Designing a nanobody against an ACT domain-containing protein

A tyrosine on a strand is the only aromatic residue at this site on the ACT domain-containing protein of Pseudonocardia sulfidoxydans. The site also takes in several loops and two helical arginines.

Target sequence: MTALLSDRAAAPAVTYPSHRRVTAYVAGGLDGVLRVVTMLRGRRYKVRDLSVEVCDGVVESVVSCTVALTADEAALLVERLRRMPAVVSAEQV

Starting nanobody: QVQLQESGGGLVQAGGSLRLSCAASGSLISKNAITWYRQAPGKQREWVATMNIDGNTAYASSVEGRFTLSRDNAKNTVYLQMNSLKPEDTAVYYCNLFLGGKRYWGQGTQVTVSS

Predicted structure:
Amino acid sequence: MTALLSDRAAAPAVTYPSHRRVTAYVAGGLDGVLRVVTMLRGRRYKVRDLSVEVCDGVVESVVSCTVALTADEAALLVERLRRMPAVVSAEQV
Amino acid sequence: QVQLQESGGGLVQAGGSLRLSCAASGSLISKNAITWYRQAPGKQREWVATMNIDGNTAYASSVEGRFTLSRDNAKNTVYLQMNSLKPEDTAVYYCNLFLGGKRYWGQGTQVTVSS
């Protein structure tokens, strides 16, 4: 009877996301911005404080947002952004 | 040390072609997005095209269909093939790499397209 209780070893550690700021520099004006936002929505990132500065032609547009992510998830998001066409660079701030 | 060097610019008649090269130090071409910008006299520098580490490309609408990026990882070089050139393409062309929060620029190569 008591053997069943011994299988209640500690649950795996729970990793909680924290609010992390990510910025992408995007070419292609509004179309580039849309691609980034669409990716964020399509992958269901918990986006807050989304800010966008759309720039035509001479500088990159800037997409910044706060996302509830673990450290590993934030690194993955930055890598995904860097692999998108028209994303010139991305960084966690 | 990050070093970028552009070459291949020159004078060409409208409708002509040029191929620009961006040679980078180390293995930077295969590990980073490489971006071409251009700056015409009296104007701000503008984005032309980007190749990411997977070889995926994006182009400014003004050059799409006329310009093509390619790379040679063994030579650590990115190429910009420019076809159907117009006088509006006249500019200094720069390659750029954004690494570690900093932009690294080449010296630029002049492209002049005469009518």

All structures, and all verdicts on whether binding rises, falls or holds, come from computation rather than measurement. Residues are numbered sequentially along each chain, not by an antibody scheme. Every substitution is in the binder, and each variant is made from and compared with the current lead, initially the starting nanobody.

1. Q: What do p.Asp54Val in CDR2 and p.Leu99Glu, p.Gly101Arg and p.Lys102Arg in CDR3 do together? A: They are predicted to be beneficial, and this variant becomes the current lead. Val54 gives up the aspartate's salt bridge with target Arg83 but still rests against it. Arg101 forms a salt bridge with target Glu91, which glycine only brushed, while positions 99 and 102 stay out of steady contact. Binder Asn52 and Asn56 gain hydrogen bonds to the backbone of target Met84 and Arg83, respectively. No one substitution can take the credit.

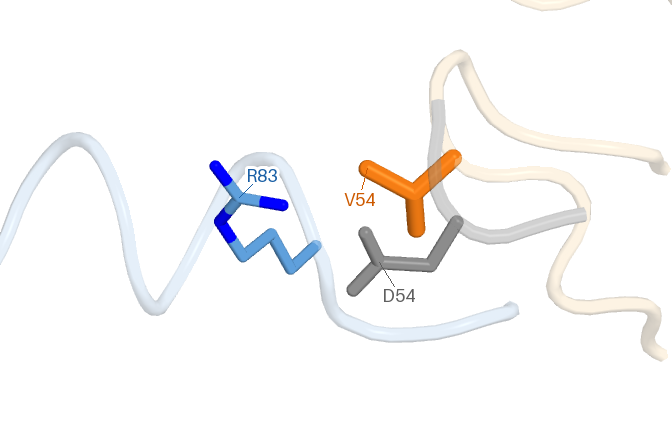
Substitution p.Asp54Val beside target Arg83, with the old side chain gray, the new one orange and target residues blue. Each close-up shows one of several predicted models, with close polar atoms joined by dashes; a bond that most other predictions lack is treated as absent in the text.

2. Q: How does the binder fare with p.Thr50Ser, p.Asn52Phe, p.Phe98Val and p.Arg103Asn? A: The set is predicted to be strongly deleterious, leaving no reliable binding pose. In the current lead, Thr50 lightly meets the target, Asn52 hydrogen-bonds to its backbone, Phe98 lies against target Tyr25, Glu60, Val88 and Ser89, and Arg103 pairs with Glu60. Phenylalanine cannot make the asparagine's bonds and valine covers less surface than a ring, so several losses may add up.

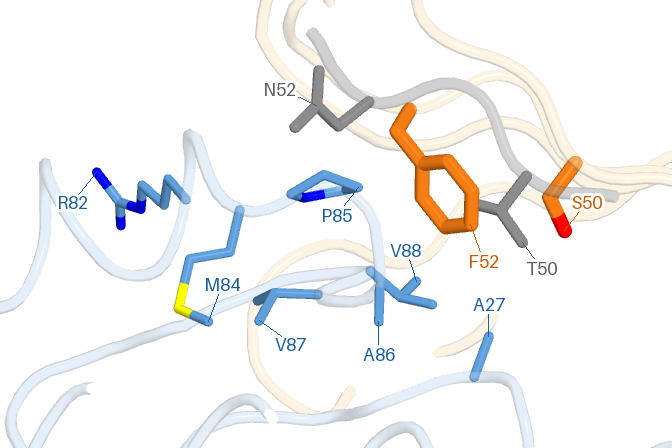
Substitutions p.Asn52Phe and p.Thr50Ser with target Ala27, Arg82 and Met84 through Val88.

3. Q: What follows from p.Thr50Asn and p.Thr57Ile in CDR2? A: The pair is predicted to be harmful. Thr50 grazes target Ala27, Pro85 and Val88, whereas Asn50 hydrogen-bonds to the Pro85 backbone. Binder position 57 only skims Pro85 either way. The contacts do not explain the decline, and an added hydrogen bond evidently guarantees nothing.

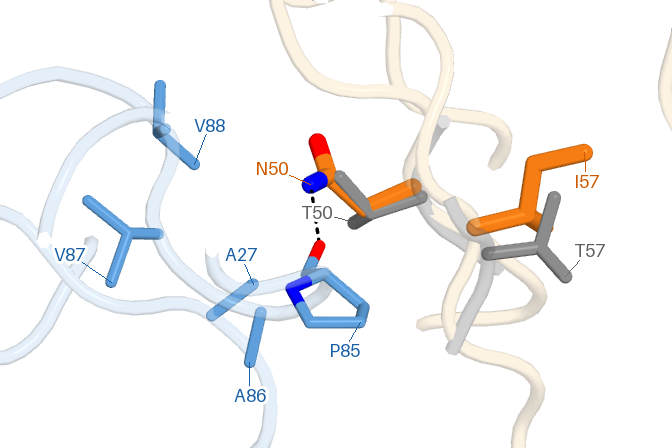
Substitutions p.Thr50Asn and p.Thr57Ile with target Ala27 and Pro85 through Val88.

4. Q: How do p.Asn96Asp and p.Phe98Ser in CDR3 compare with the current lead? A: They are predicted to be deleterious. Asp96 puts a negative charge near target Glu60, which the neutral asparagine only brushed. Ser98 retains just faint contact with target Val88 and Ser89. Charge repulsion and lost packing are both plausible causes.

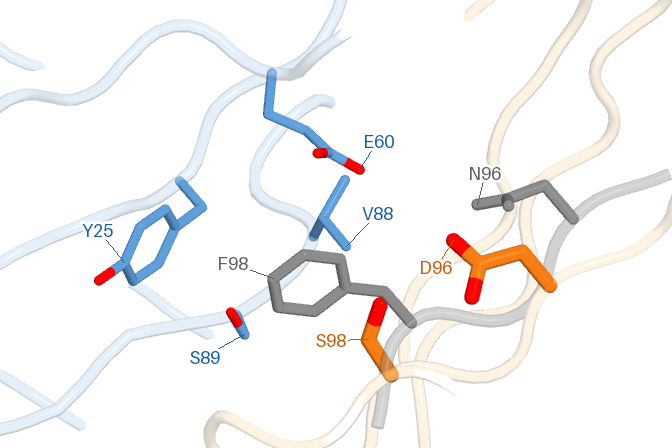
Substitutions p.Phe98Ser and p.Asn96Asp with target Tyr25, Glu60, Val88 and Ser89.

5. Q: What comes of p.Gly100Asp and p.Arg103Asn in CDR3? A: This pair is predicted to be helpful and is carried forward as the current lead. Asn103 replaces the salt bridge to target Glu60 with a hydrogen bond, and position 100 has no lasting contact before or after. Binder Tyr37, Gln44 and Arg101 gain packing against target Val59, Val58 and Tyr25, respectively, although binder Arg45 leaves Val58. The shorter side chain may let the surfaces settle together better.

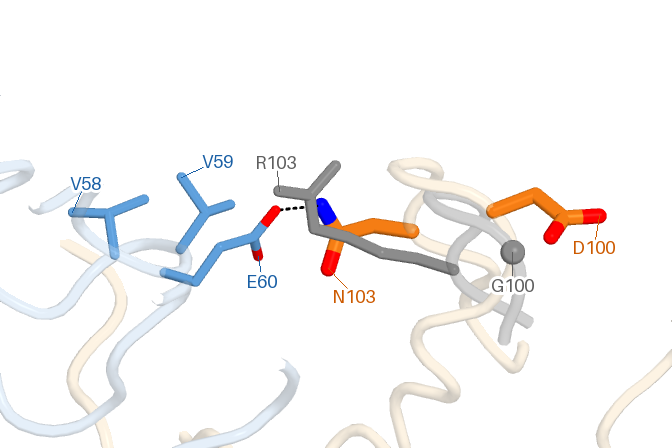
Substitutions p.Arg103Asn and p.Gly100Asp with target Val58, Val59 and Glu60.

6. Q: What is the effect of p.Ala33Pro, p.Thr50Pro, p.Thr57Leu and p.Phe98Pro? A: They are predicted to be severely harmful, and no convincing complex emerges. Ala33 in CDR1 and Phe98 both rest on target Val88 in the current lead, while the two threonines make only glancing contact. Proline restricts the backbone and lacks an amide hydrogen, so three of them could distort the binding face.

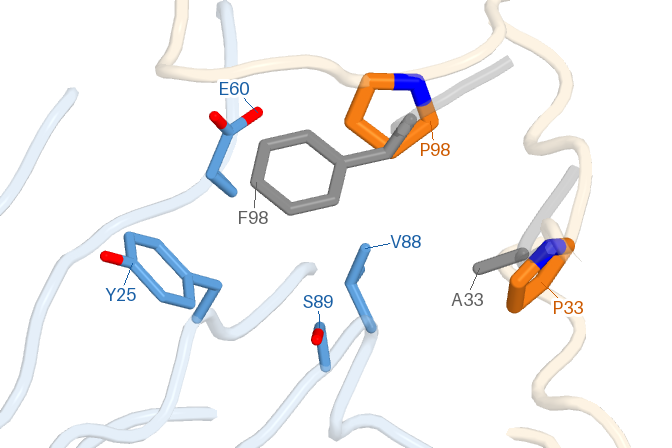
Substitutions p.Phe98Pro and p.Ala33Pro, laid onto the earlier design's pose, with target Tyr25, Glu60, Val88 and Ser89.

7. Q: Where do p.Thr35Ala in CDR1 and p.Thr50Ile in CDR2 take the design? A: The result is predicted to be highly deleterious. Ala35 loses the threonine's light touch on target Val88, while Ile50 packs more firmly on target Ala27 and Val88. Further away, binder Trp47 loses its backbone-to-backbone hydrogen bond with target Gly57, and binder Gln44 and Trp105 come off target Val58 and Val59. Extra bulk at 50 may shift the binder at the framework's expense.

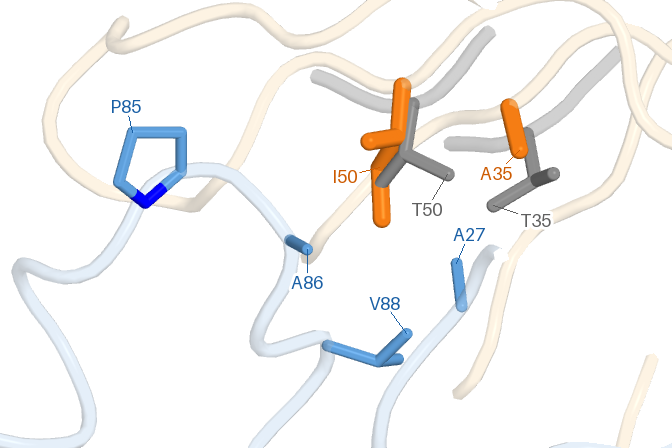
Substitutions p.Thr50Ile and p.Thr35Ala with target Ala27, Pro85, Ala86 and Val88.

8. Q: What happens with p.Asn52Phe and p.Ile53Leu in CDR2? A: Together they are predicted to be very harmful, with no dependable pose. In the current lead, Asn52 hydrogen-bonds to the backbone of target Arg82 and Met84, whereas Ile53 merely grazes target Arg82 and Val88. Trading a small amide for a nonpolar ring is the likelier cause, since exposed backbone needs polar partners.

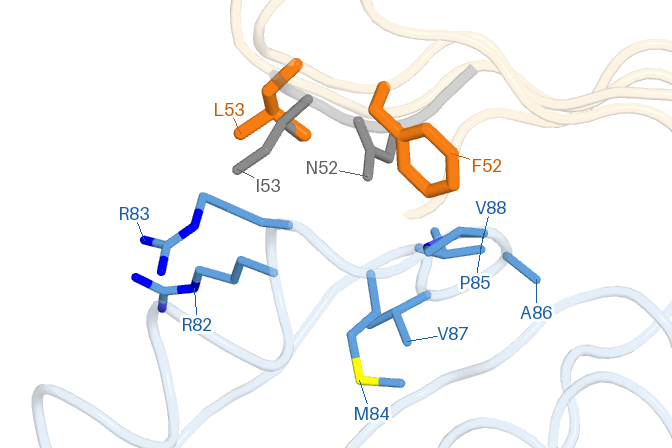
Substitutions p.Asn52Phe and p.Ile53Leu with target Arg82 through Val88.

9. Q: How does the combination of p.Ala33Ser, p.Asn52Tyr, p.Phe98Trp and p.Arg101Lys perform? A: It is predicted to be strongly deleterious, and the binder finds no clear placement. Serine adds polarity beside target Val88, and lysine keeps the charge, but not the shape, with which Arg101 meets target Tyr25 and Glu91. Tyr52 and Trp98 both enlarge well-connected side chains, so crowding is one possibility.

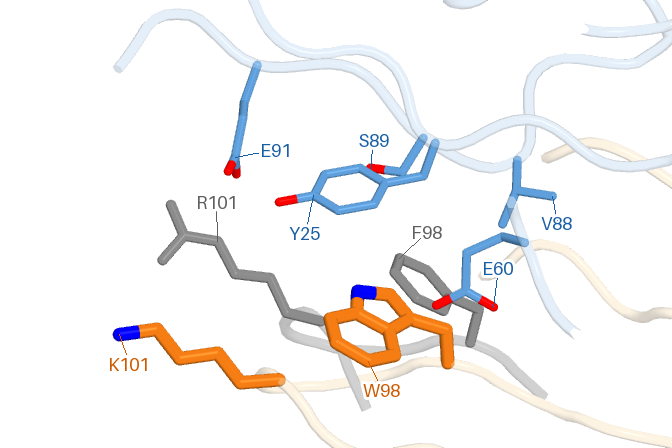
Substitutions p.Phe98Trp and p.Arg101Lys, laid onto the earlier design's pose, with target Tyr25, Glu60, Val88, Ser89 and Glu91.

10. Q: What about p.Ala33Val, p.Thr57Pro, p.Ala58Asp and p.Phe98Leu? A: These are predicted to be severely deleterious, yielding no trustworthy complex. Binder Ala58 normally lies against target Pro85 and Ala86, nonpolar neighbors that offer a charged aspartate little. Valine adds bulk by target Val88, proline stiffens CDR2 and leucine lacks the flat ring of Phe98. Any of these could contribute.

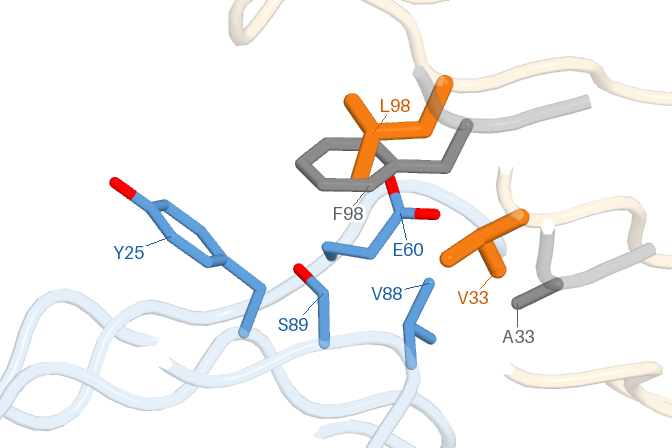
Substitutions p.Phe98Leu and p.Ala33Val with target Tyr25, Glu60, Val88 and Ser89.

11. Q: What results from p.Ile29Val, p.Ile53Thr, p.Arg101Leu and p.Asn103His? A: The group is predicted to be harmful. Position 29 remains off the interface and 53 at its fringe. Leu101 still packs on target Tyr25 but loses the hydrogen bond to it and the salt bridge to target Glu91. His103 keeps a hydrogen bond to target Glu60, yet the framework contacts rearrange and binder Trp47 loses its backbone bond to target Gly57. That shift may matter.

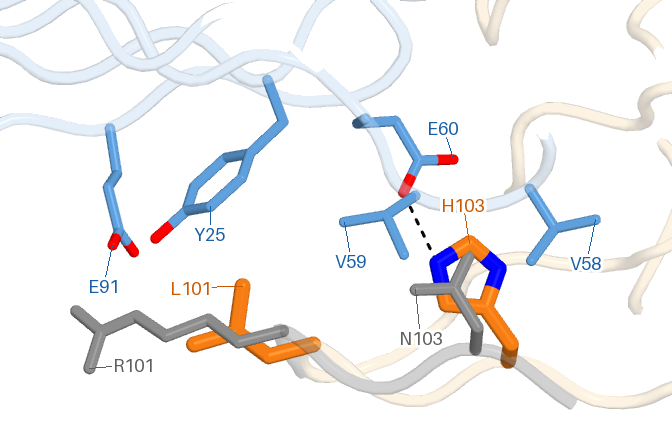
Substitutions p.Arg101Leu and p.Asn103His with target Tyr25, Val58, Val59, Glu60 and Glu91.

12. Q: How does CDR2 respond to p.Asn52Leu, p.Ile53Leu, p.Asn56Ile and p.Ala58Leu? A: The change is predicted to be very harmful, and no credible pose remains. Both binder asparagines hydrogen-bond to the target backbone, Asn52 at Arg82 and Met84 and Asn56 at Arg83. Hydrocarbon side chains cannot do this, and binder Leu58 may also crowd target Pro85 and Ala86.

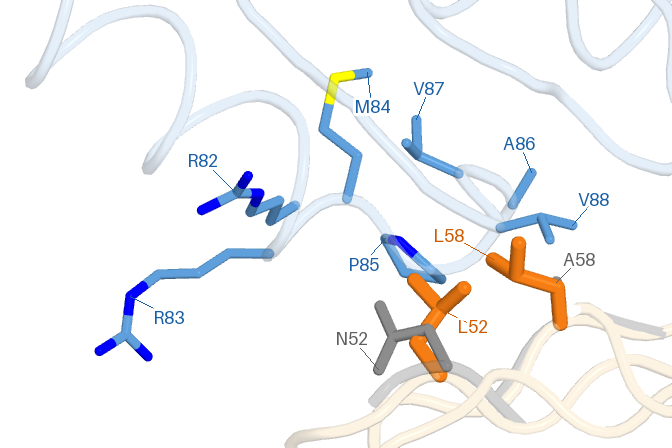
Substitutions p.Asn52Leu and p.Ala58Leu, laid onto the earlier design's pose, with target Arg82 through Val88.

13. Q: What do p.Thr50Met and p.Asn56Tyr bring to CDR2? A: They are predicted to be deleterious. Met50 turns a light touch into packing on target Ala86 and Val88. Tyr56 leans on target Arg83 but gives up the asparagine's backbone bond there and its contact with target Pro85. The framework rearranges too, breaking the bond between binder Trp47 and target Gly57. The new packing apparently does not repay these losses.

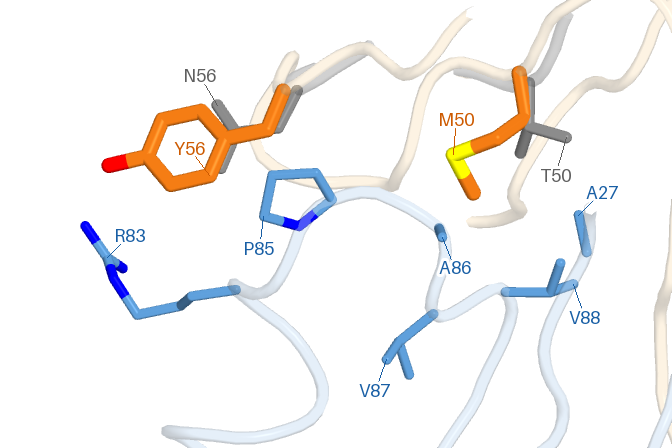
Substitutions p.Thr50Met and p.Asn56Tyr with target Ala27, Arg83 and Pro85 through Val88.

14. Q: What is the verdict on p.Ala33Ser with p.Asn103Arg? A: The pair is predicted to be harmful. Ser33 keeps its contact with target Val88 and adds a hydrogen bond to that residue's backbone. Arg103 restores the salt bridge with target Glu60 and packs on target Val59. However, binder Tyr37, Gln44 and Trp47 lose contacts with target Val59, Val58 and Gly57, respectively. This partly reverses variant 5, suggesting that a long side chain at 103 competes with the framework.

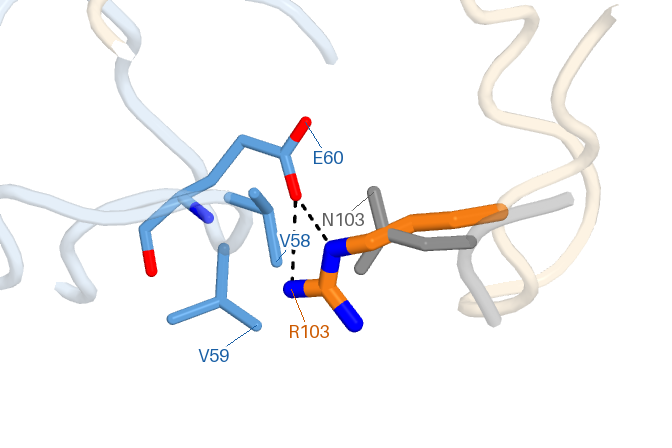
Substitution p.Asn103Arg with target Val58, Val59 and Glu60.

15. Q: How do p.Ala58Gln and p.Phe98Ile turn out? A: They are predicted to be highly deleterious, with no well-defined pose. Glutamine is long and polar where binder Ala58 meets target Pro85 and Ala86. Isoleucine is hydrophobic, but its branched shape may not span target Tyr25, Glu60, Val88 and Ser89 as Phe98 does. Their effects cannot be separated.

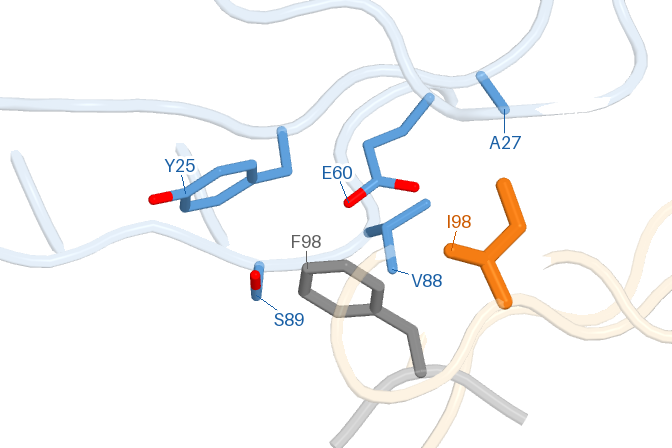
Substitution p.Phe98Ile with target Tyr25, Ala27, Glu60, Val88 and Ser89.

16. Q: What effect do p.Ile29Val, p.Ile34Val, p.Glu99Lys and p.Arg101Leu have? A: They are predicted to be neutral, so the current lead stays. Positions 29, 34 and 99 make no lasting target contact in either form. Leu101 again keeps only the packing on target Tyr25, and the framework loses some packing on target Val58 and Val59 while gaining some on Gly57. The salt bridge to target Glu91 seems dispensable in this combination.

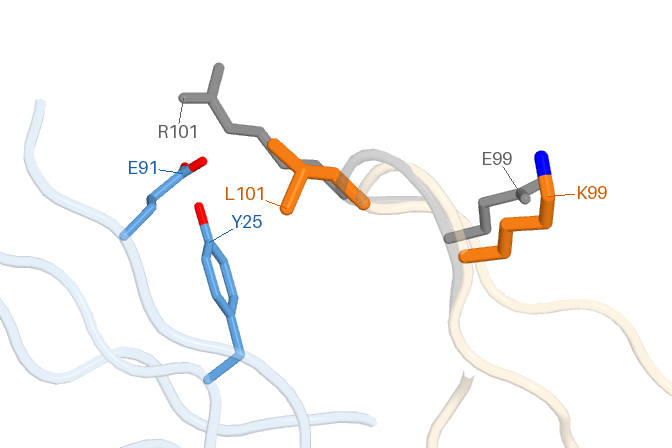
Substitutions p.Arg101Leu and p.Glu99Lys with target Tyr25 and Glu91.

17. Q: And what of p.Ile29Val, p.Ile53Thr, p.Glu99Lys and p.Arg101Leu? A: These are predicted to be harmless but no improvement, and are not kept. Thr53 grazes target Arg82 and Val88 as isoleucine does, Leu101 stays on target Tyr25, and some framework packing is lost. Variant 11 shares three of these substitutions, so its decline probably reflects His103, unless Lys99 compensates here.

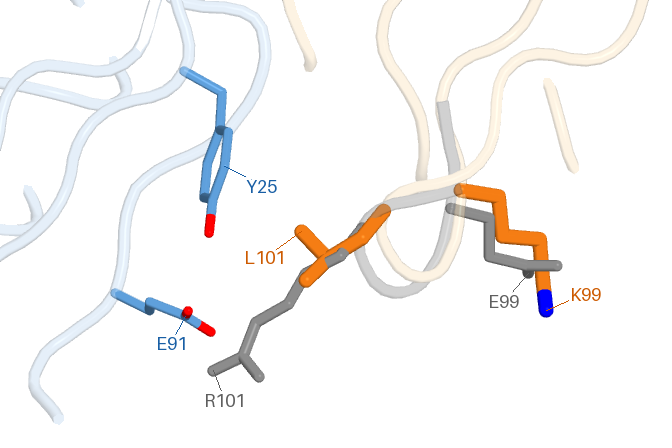
Substitutions p.Arg101Leu and p.Glu99Lys beside target Tyr25 and Glu91.

18. Q: What do p.Leu28Asn in CDR1 and p.Ile53Thr in CDR2 do? A: They are predicted to be beneficial, giving a new current lead. Position 28 has no steady target contact, and 53 still only skims target Arg82 and Val88. Elsewhere, binder Arg45 gains a hydrogen bond to the backbone of target Val58, and binder Asn52 packs on target Pro85. The benefit may be indirect, as the substituted residues' own contacts do not explain it.

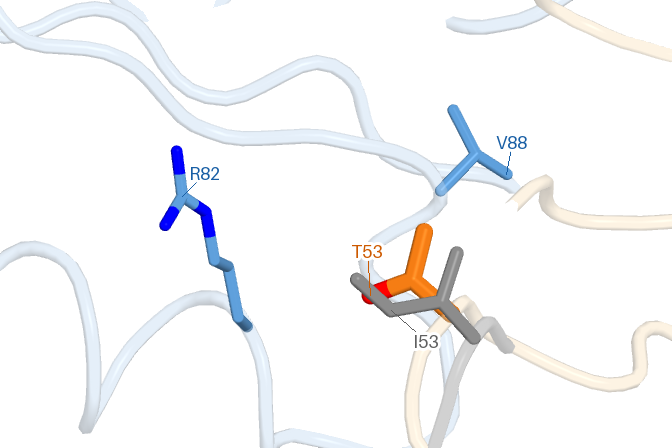
Substitution p.Ile53Thr with target Arg82 and Val88.

Variant 18 is the best design overall, combining the substitutions of variants 1, 5 and 18. Its modelled interface is confident, and it is predicted to bind far better than the starting nanobody.

Final sequence: QVQLQESGGGLVQAGGSLRLSCAASGSNISKNAITWYRQAPGKQREWVATMNTVGNTAYASSVEGRFTLSRDNAKNTVYLQMNSLKPEDTAVYYCNLFEDRRNYWGQGTQVTVSS

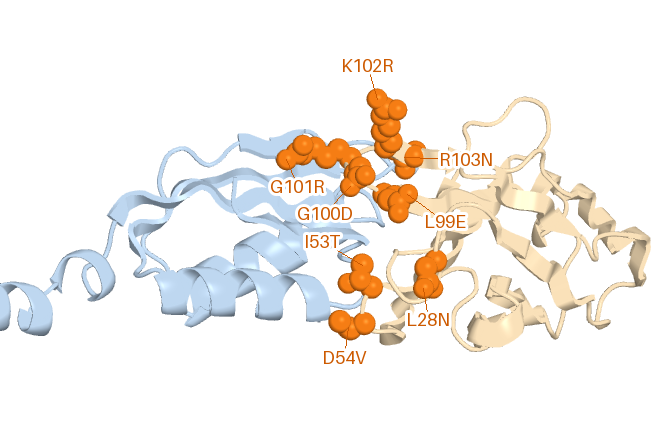
The whole final complex, with the target pale blue, the binder pale orange and side chains that differ from the start as orange spheres.

What does this target want from a binder? The predictions favor small amides at binder positions 52 and 56 to hydrogen-bond with the target backbone from Arg82 to Met84, and phenylalanine at 98 to cover target Tyr25, Glu60, Val88 and Ser89. They favor alanine at 33 and 58 and threonine at 50, facing the target's Pro85 to Val88 stretch. At 103, a short, neutral partner for target Glu60 seems best, leaving binder Tyr37, Gln44, Arg45, Trp47 and Trp105 to hold the target's Gly57 to Val59 loop. Position 101 suits a side chain that packs on target Tyr25, with the charge apparently optional.

The predictions disfavor aromatic or aliphatic residues at 52, larger ones at 50 or 58, any tested replacement of Phe98, added prolines and negative charge beside target Glu60. These preferences come from combined substitutions, so each is an inference. Throughout, a new local contact counts for little when the framework loses its backbone bond to the target.